User: The target is a bacterial Rrf2 family transcriptional regulator.

Target sequence: MRMSEAVEWGVHCCSLLTHLSGDETLRGAELAAFFELPPAYLSKHLRSLARAGVLEATSGPGGGYRLAKPPQEVSLLDVVRAIEGAESTFRCTEIRQRGPSGVSAASYRRPCGIATAMWRAEAAWEAELTRTSIADVSSMGNREVSAEQRRLAATWIRATARRRVQKRYLSAAE

Starting binder: GGPTDFELGVFEAAEAIKRRYERHLRAQERALRELLAAGDDGDDARERREQLREQIAFQREQLFWDRRKIAAIREYLREKQ

This is the structural model for those sequences.
């Protein structure tokens, strides 16, 4: 099983976004510039993350991306599924339905031993990815870089992050 | 014999993941119902409703595959009993 480079950059984007507060956002172009990635490449993955509910995307003045949930509630599995999709990496029942000898799905009610072994492996790595949050990854990253690098990133974020302009009468009355 | 501890663990993990995403889906569906009940036709509200609809569709697809996997594993474990 392979995690694509896109998953890695998705995790990095989510980790950077943990530094936003309140209703702050970063635009896709700003994220791409920070990581020195082509904007179109990253834009595709940011949209996938938003479609999956990992990120919140907003348009208009001060719009951009932020985490849709607290970093502790965003798992690595959330990111993997957003970018790679949820289809099982191994679908024995569909393989047996293909070709000239294929039969209806009802005829394959029991998984074969190969499918079971692969699903056990998949479930184990999914369980492990679910245990690791974006908060955990961000904490590990902070320990791996120098204090100076952390200060430079924080300065960049403060200078770059946009606050969403709240429209009149948009918030709930108290 | 019967199912091994490892095989039962596989089933338990798959069920736990499914339950987590079922909670996500229910929260998304509740949020959409609340936005619809508010009746706000402003551009921001329309955008948020469309985003929630996309997220709900994505989550339902994820759960479709989770449920299929769990059903297959459950039947396998039942046969081993």

Model: All structures and binding outcomes here are computed, with no measured affinities behind them.

User: The first round makes Tyr76→Pro and Glu79→Phe in the binder's second helix. Is predicted binding better or worse?

Model: Neither, it's about the same, so the starting design remains the current lead. Pro76 rests against target Thr116 as tyrosine did, while Phe79 trades a salt bridge with target Arg110 for packing against it. This end of the helix seems tolerant.

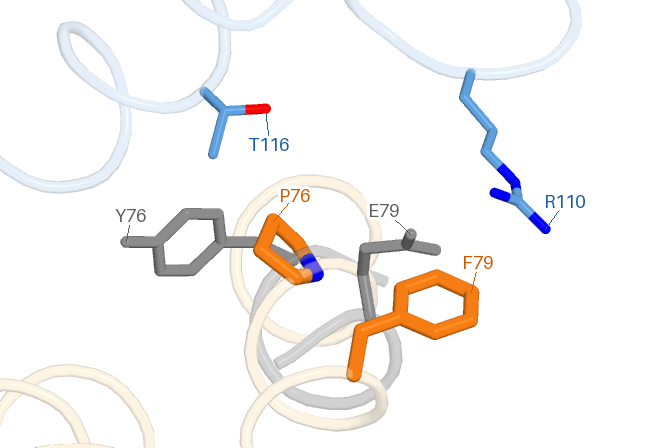
Tyr76→Pro and Glu79→Phe near target Arg110 and Thr116, with old side chains gray, new ones orange and target residues blue. These views use one predicted model apiece and draw its polar contacts as dashes; a bond that most other predictions lack is treated as absent in the text.

User: How would you classify the effect of Glu47→Asn and Glu75→Pro, also in the second helix?

Model: Predicted binding is essentially unchanged, and neither edit is kept. The shorter Asn47 loses the hydrogen bond to Ser59 in a target loop, and position 75 only grazes target Arg110 before and after. That hydrogen bond looks dispensable.

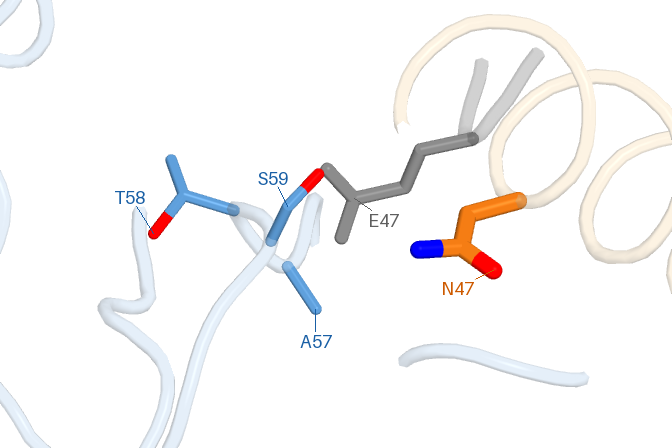
Glu47→Asn beside target Ala57, Thr58 and Ser59.

User: Do Ile17→Lys in the first helix and Asp66→Met in the second improve the fit?

Model: No, predicted binding worsens sharply, and both are discarded. Ile17 originally packs against target Leu77 and Glu126, and Asp66 forms a salt bridge with target Arg81. The variant has no reliable modelled placement, so its contacts can't be read. Burying a charge against leucine is a plausible cause, but methionine may contribute.

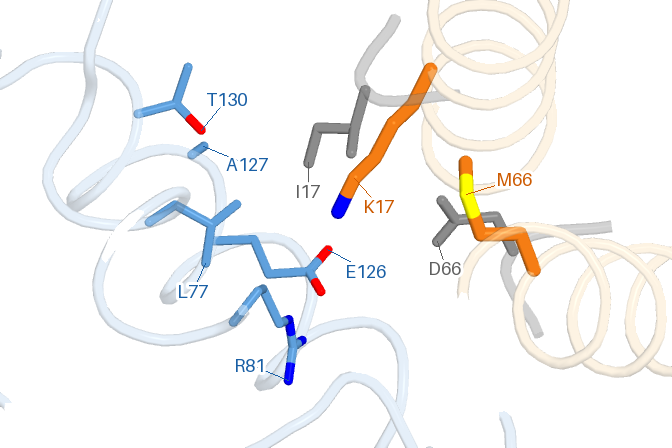
Ile17→Lys and Asp66→Met with target Leu77, Arg81, Glu126, Ala127 and Thr130.

User: Would Glu47→Asn with Lys69→His, in the second helix, bind better or worse than the current lead?

Model: Worse; predicted binding drops, so we keep neither. Asn47 has no stable contact, but it was tolerated earlier, which points toward position 69. The binder's Lys69 lies against target Trp119 and forms salt bridges with Glu122 and Glu126. Histidine, shorter and mostly neutral, packs against target Trp119 and Ser88 but loses those bridges.

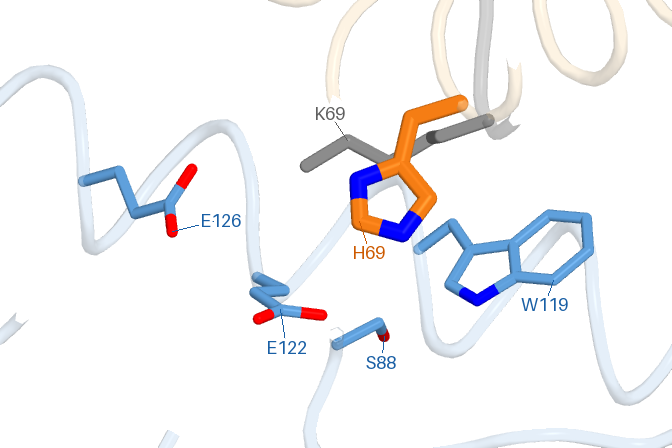
Lys69→His among target Ser88, Trp119, Glu122 and Glu126.

User: With Gln55→Arg and Lys69→Glu in the second helix, is binding increased, decreased or unchanged?

Model: Greatly decreased in the prediction, and both are dropped. Arg55 still touches target Gly53 but loses glutamine's hydrogen bond to the Ala50 backbone. Glu69 loses the salt bridges and hardly reaches target Trp119. The binder shifts, and its Asp44 separates from target Arg164. Repulsion from the target's glutamates would fit, though either edit could do harm.

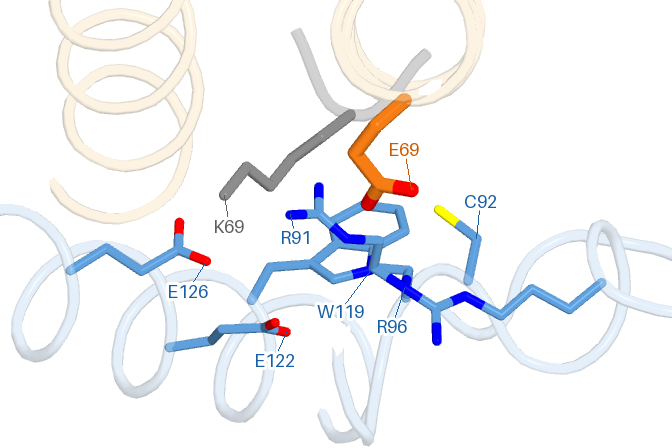
Lys69→Glu with target residues including Trp119, Glu122 and Glu126.

User: Do Gln51→Ala and Tyr76→Phe, in the same helix, improve complementarity?

Model: No, predicted binding stays about level, and the current lead stands. Alanine gives up a hydrogen bond to the backbone of Ala57 in a target strand, while Phe76 packs against target Arg120 as well as Thr116. Either these changes matter little or they offset each other.

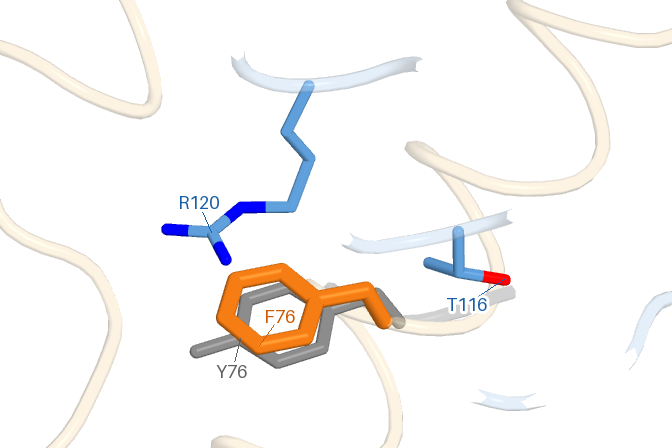
Tyr76→Phe beside target Thr116 and Arg120.

User: I'm considering Phe58→Tyr and Gln62→Asn, midway along the second helix. Better or worse?

Model: Worse; modelled binding falls, so neither carries forward. Phe58 nestles against target Arg51, Ala52 and Ala82. Tyrosine keeps Ala52 but exchanges the other packing for hydrogen bonds to the backbone of target Arg81 and Ala82. Position 62 moves from target Arg81 to Ala86. The site may prefer a nonpolar ring, although this pair can't establish that.

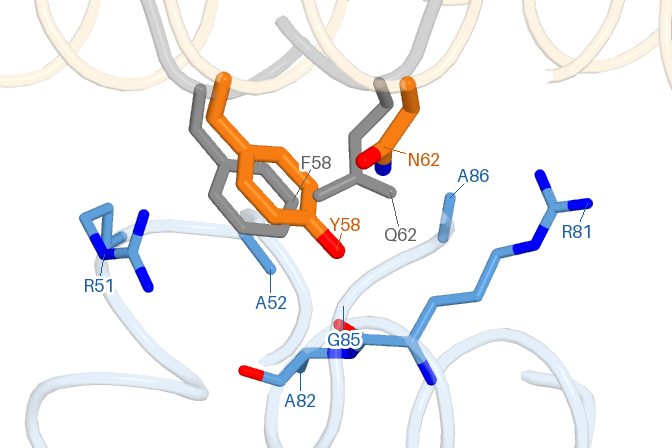
Phe58→Tyr and Gln62→Asn with target Arg51, Ala52, Arg81, Ala82, Gly85 and Ala86.

User: How do you classify Phe6→Gln in the first helix with Glu47→Thr in the second?

Model: Predicted binding is about unchanged, and both are set aside. Gln6 loses the ring's packing against target Arg120, and Thr47 loses the hydrogen bond to target Ser59. Neither makes a lasting replacement contact, suggesting both positions are peripheral.

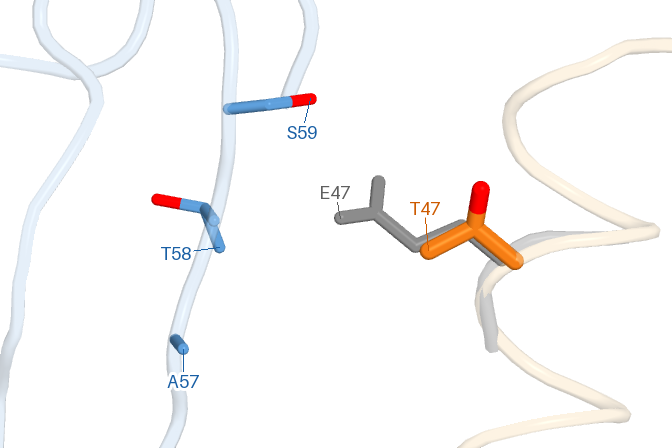
Glu47→Thr next to target Ala57, Thr58 and Ser59.

User: Do Asp66→Ser and Ile73→Tyr in the second helix make a better interface?

Model: No, binding is predicted to be similar, so the current lead stays. Serine loses the salt bridge to target Arg81. Where isoleucine only brushed target Trp119, the larger Tyr73 packs against Arg120 and Ala123. The binder shifts, and its Tyr21 loses a hydrogen bond to target Asp78. New packing may compensate, but the Asp66 bridge appears replaceable.

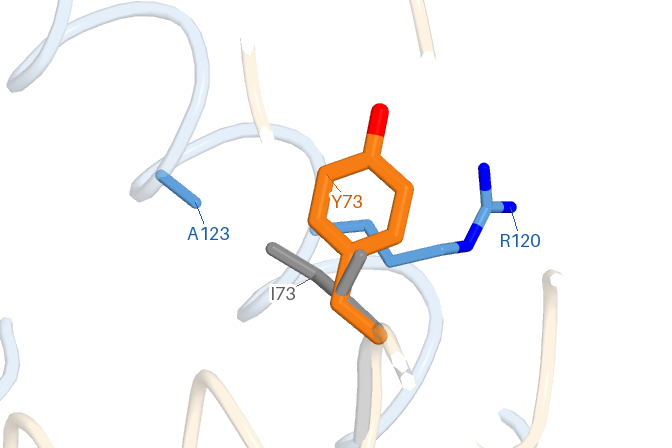
Ile73→Tyr beside target Arg120 and Ala123.

User: Is a variant with Arg20→Glu in the first helix and Glu47→Ile in the second better or worse?

Model: Neither, it's predicted to be about the same and isn't adopted. Glu20 loses arginine's salt bridge with target Asp78 and hydrogen bond to the Glu73 backbone, but also removes a positive charge near the target's Lys69, perhaps a partial compensation. Ile47 merely skims target Ser59.

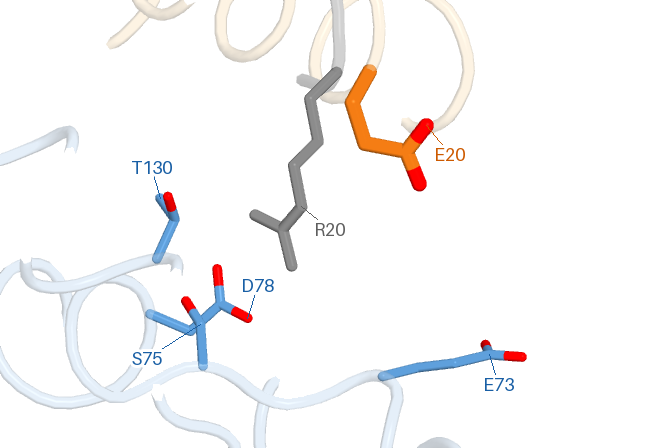
Arg20→Glu with target Glu73, Ser75, Asp78 and Thr130.

User: How would you classify Val10→Gln in the first helix together with Gln62→Asn?

Model: Roughly unchanged in the prediction, so neither stays. Gln10 replaces valine's packing on target Arg120 and Ala123 with a hydrogen bond to the Arg120 backbone. Asn62 again moves to target Ala86. Since it is tolerated here, Phe58→Tyr becomes the likelier cause of the earlier drop.

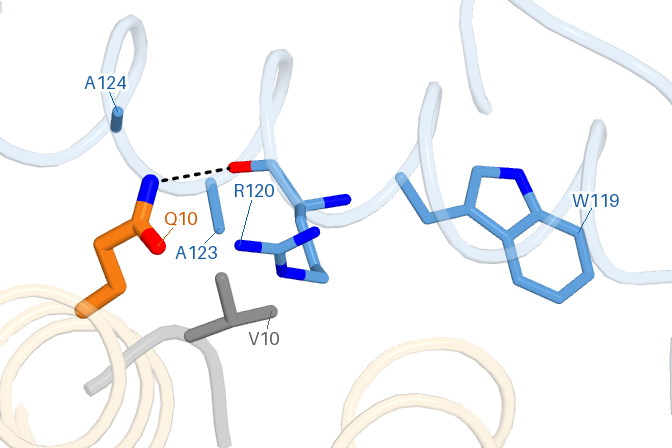
Val10→Gln near target Trp119, Arg120, Ala123 and Ala124.

User: Do Gln28→Arg in the first helix and Tyr76→Gln in the second improve complementarity?

Model: Yes, predicted binding improves, and this becomes the current lead. Gln76 keeps the packing on target Thr116 and adds a hydrogen bond to Arg120. Position 28, previously out of contact, now puts a positive charge near the target's Lys69, which hardly explains a gain. The binder's Phe58 also reaches target Gly85. Neither edit can take sole credit.

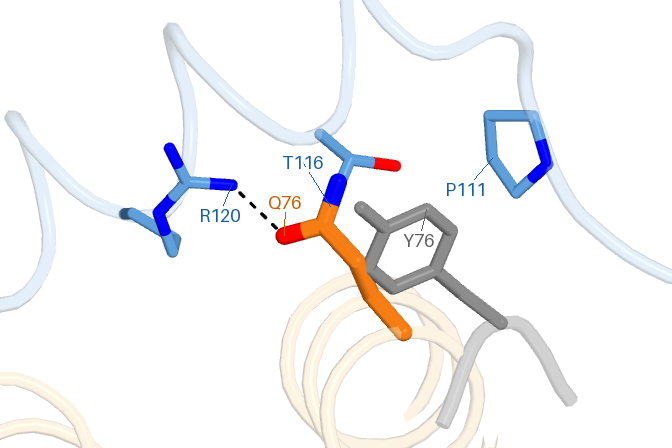
Tyr76→Gln with target Pro111, Thr116 and Arg120.

User: What about His24→Trp in the first helix, with Gln76→Tyr restoring the original residue? Better or worse?

Model: Better; predicted binding rises, and both enter the current lead. Histidine scarcely reached the target's Lys69, whereas the broad tryptophan ring packs against it and Asp78. Tyr76 keeps the hydrogen bond to target Arg120 and now packs there instead of on Thr116. The binder's Trp65 also gains packing on target Arg91 and Trp119, though some hydrogen bonds elsewhere disappear. Fuller aromatic coverage plausibly helps, but the edits aren't separated.

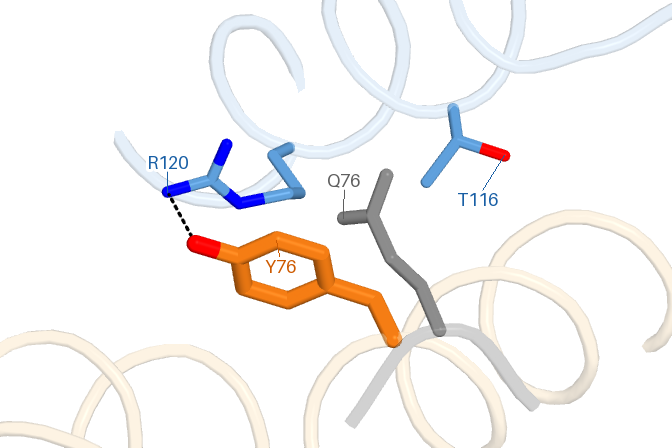
Gln76→Tyr beside target Thr116 and Arg120.

User: With Leu36→Glu in the first helix and Gln59→Thr in the second, is binding increased, decreased or unchanged?

Model: Increased, as predicted, so both join the current lead. Neither position makes steady contact with the target before or after, so their contacts don't explain it. Elsewhere, the binder's Arg20 gains a hydrogen bond to target Thr130, and Phe58 leaves target Gly85 for Arg81 and Ala82. The edits may subtly alter how the helices sit.

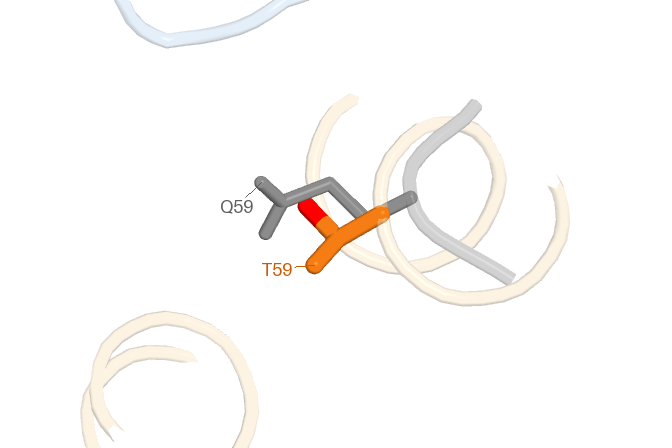
Gln59→Thr, with no target residue near enough to draw.

User: Do Arg28→Gln in the first helix and Arg78→Ala in the second improve the fit?

Model: No, predicted binding is about the same, and both arginines stay. In the current lead, Arg28 hydrogen-bonds to the backbone of target Gly53 while sitting near the target's positive Lys69. Glutamine removes both the bond and the likely repulsion, which may cancel. Binder position 78 has no stable contact either way.

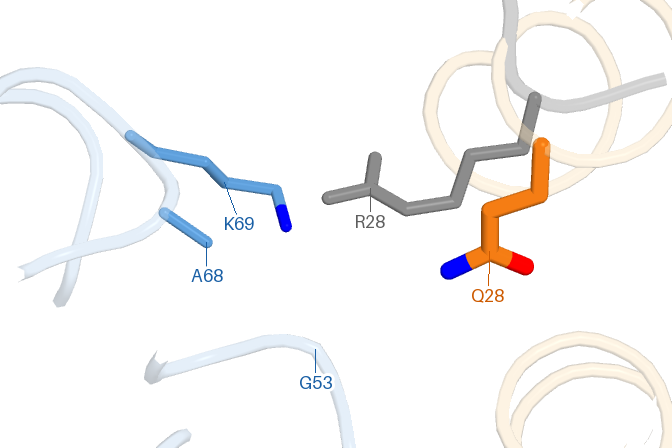
Arg28→Gln near target Gly53, Ala68 and Lys69.

User: Which design is best overall?

Model: The current lead, carrying His24→Trp, Gln28→Arg, Leu36→Glu and Gln59→Thr. It is predicted to bind far better than the start, with a confidently modelled interface.

Its sequence: GGPTDFELGVFEAAEAIKRRYERWLRARERALRELEAAGDDGDDARERREQLREQIAFTREQLFWDRRKIAAIREYLREKQ

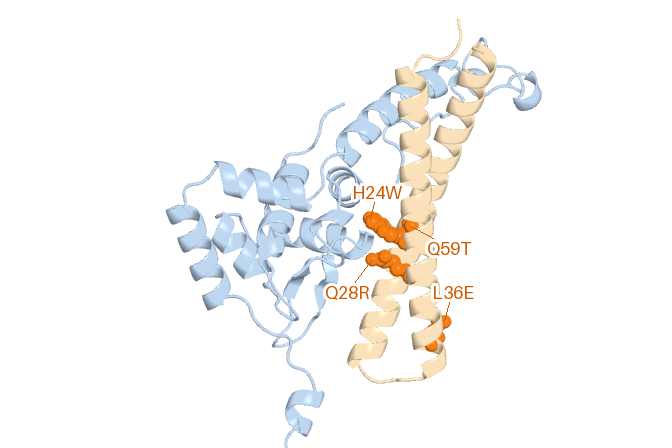
The final complex, with the target pale blue, the binder pale orange and side chains that differ from the start as orange spheres.

User: What does this target want from a binder?

Model: The predictions favor a long, positive side chain at binder position 69, lying along target Trp119 and reaching Glu122 and Glu126. They favor nonpolar residues at 17, against target Leu77, and at 58, where phenylalanine meets target Ala52, Arg81 and Ala82. The best design also places tryptophan at 24, over the target's Lys69 and Asp78, and retains Tyr21, Gln55 and Trp65. Of these, Tyr21 and Trp65 are never varied.

Binder positions 6, 10, 47 and 76 appear permissive, and the salt bridges from 20 and 66 seem negotiable. The predictions argue against histidine or an acid at 69, lysine at 17 and tyrosine at 58, and suggest caution with Arg55 and Met66. Because the edits come in pairs, each of these preferences remains an inference.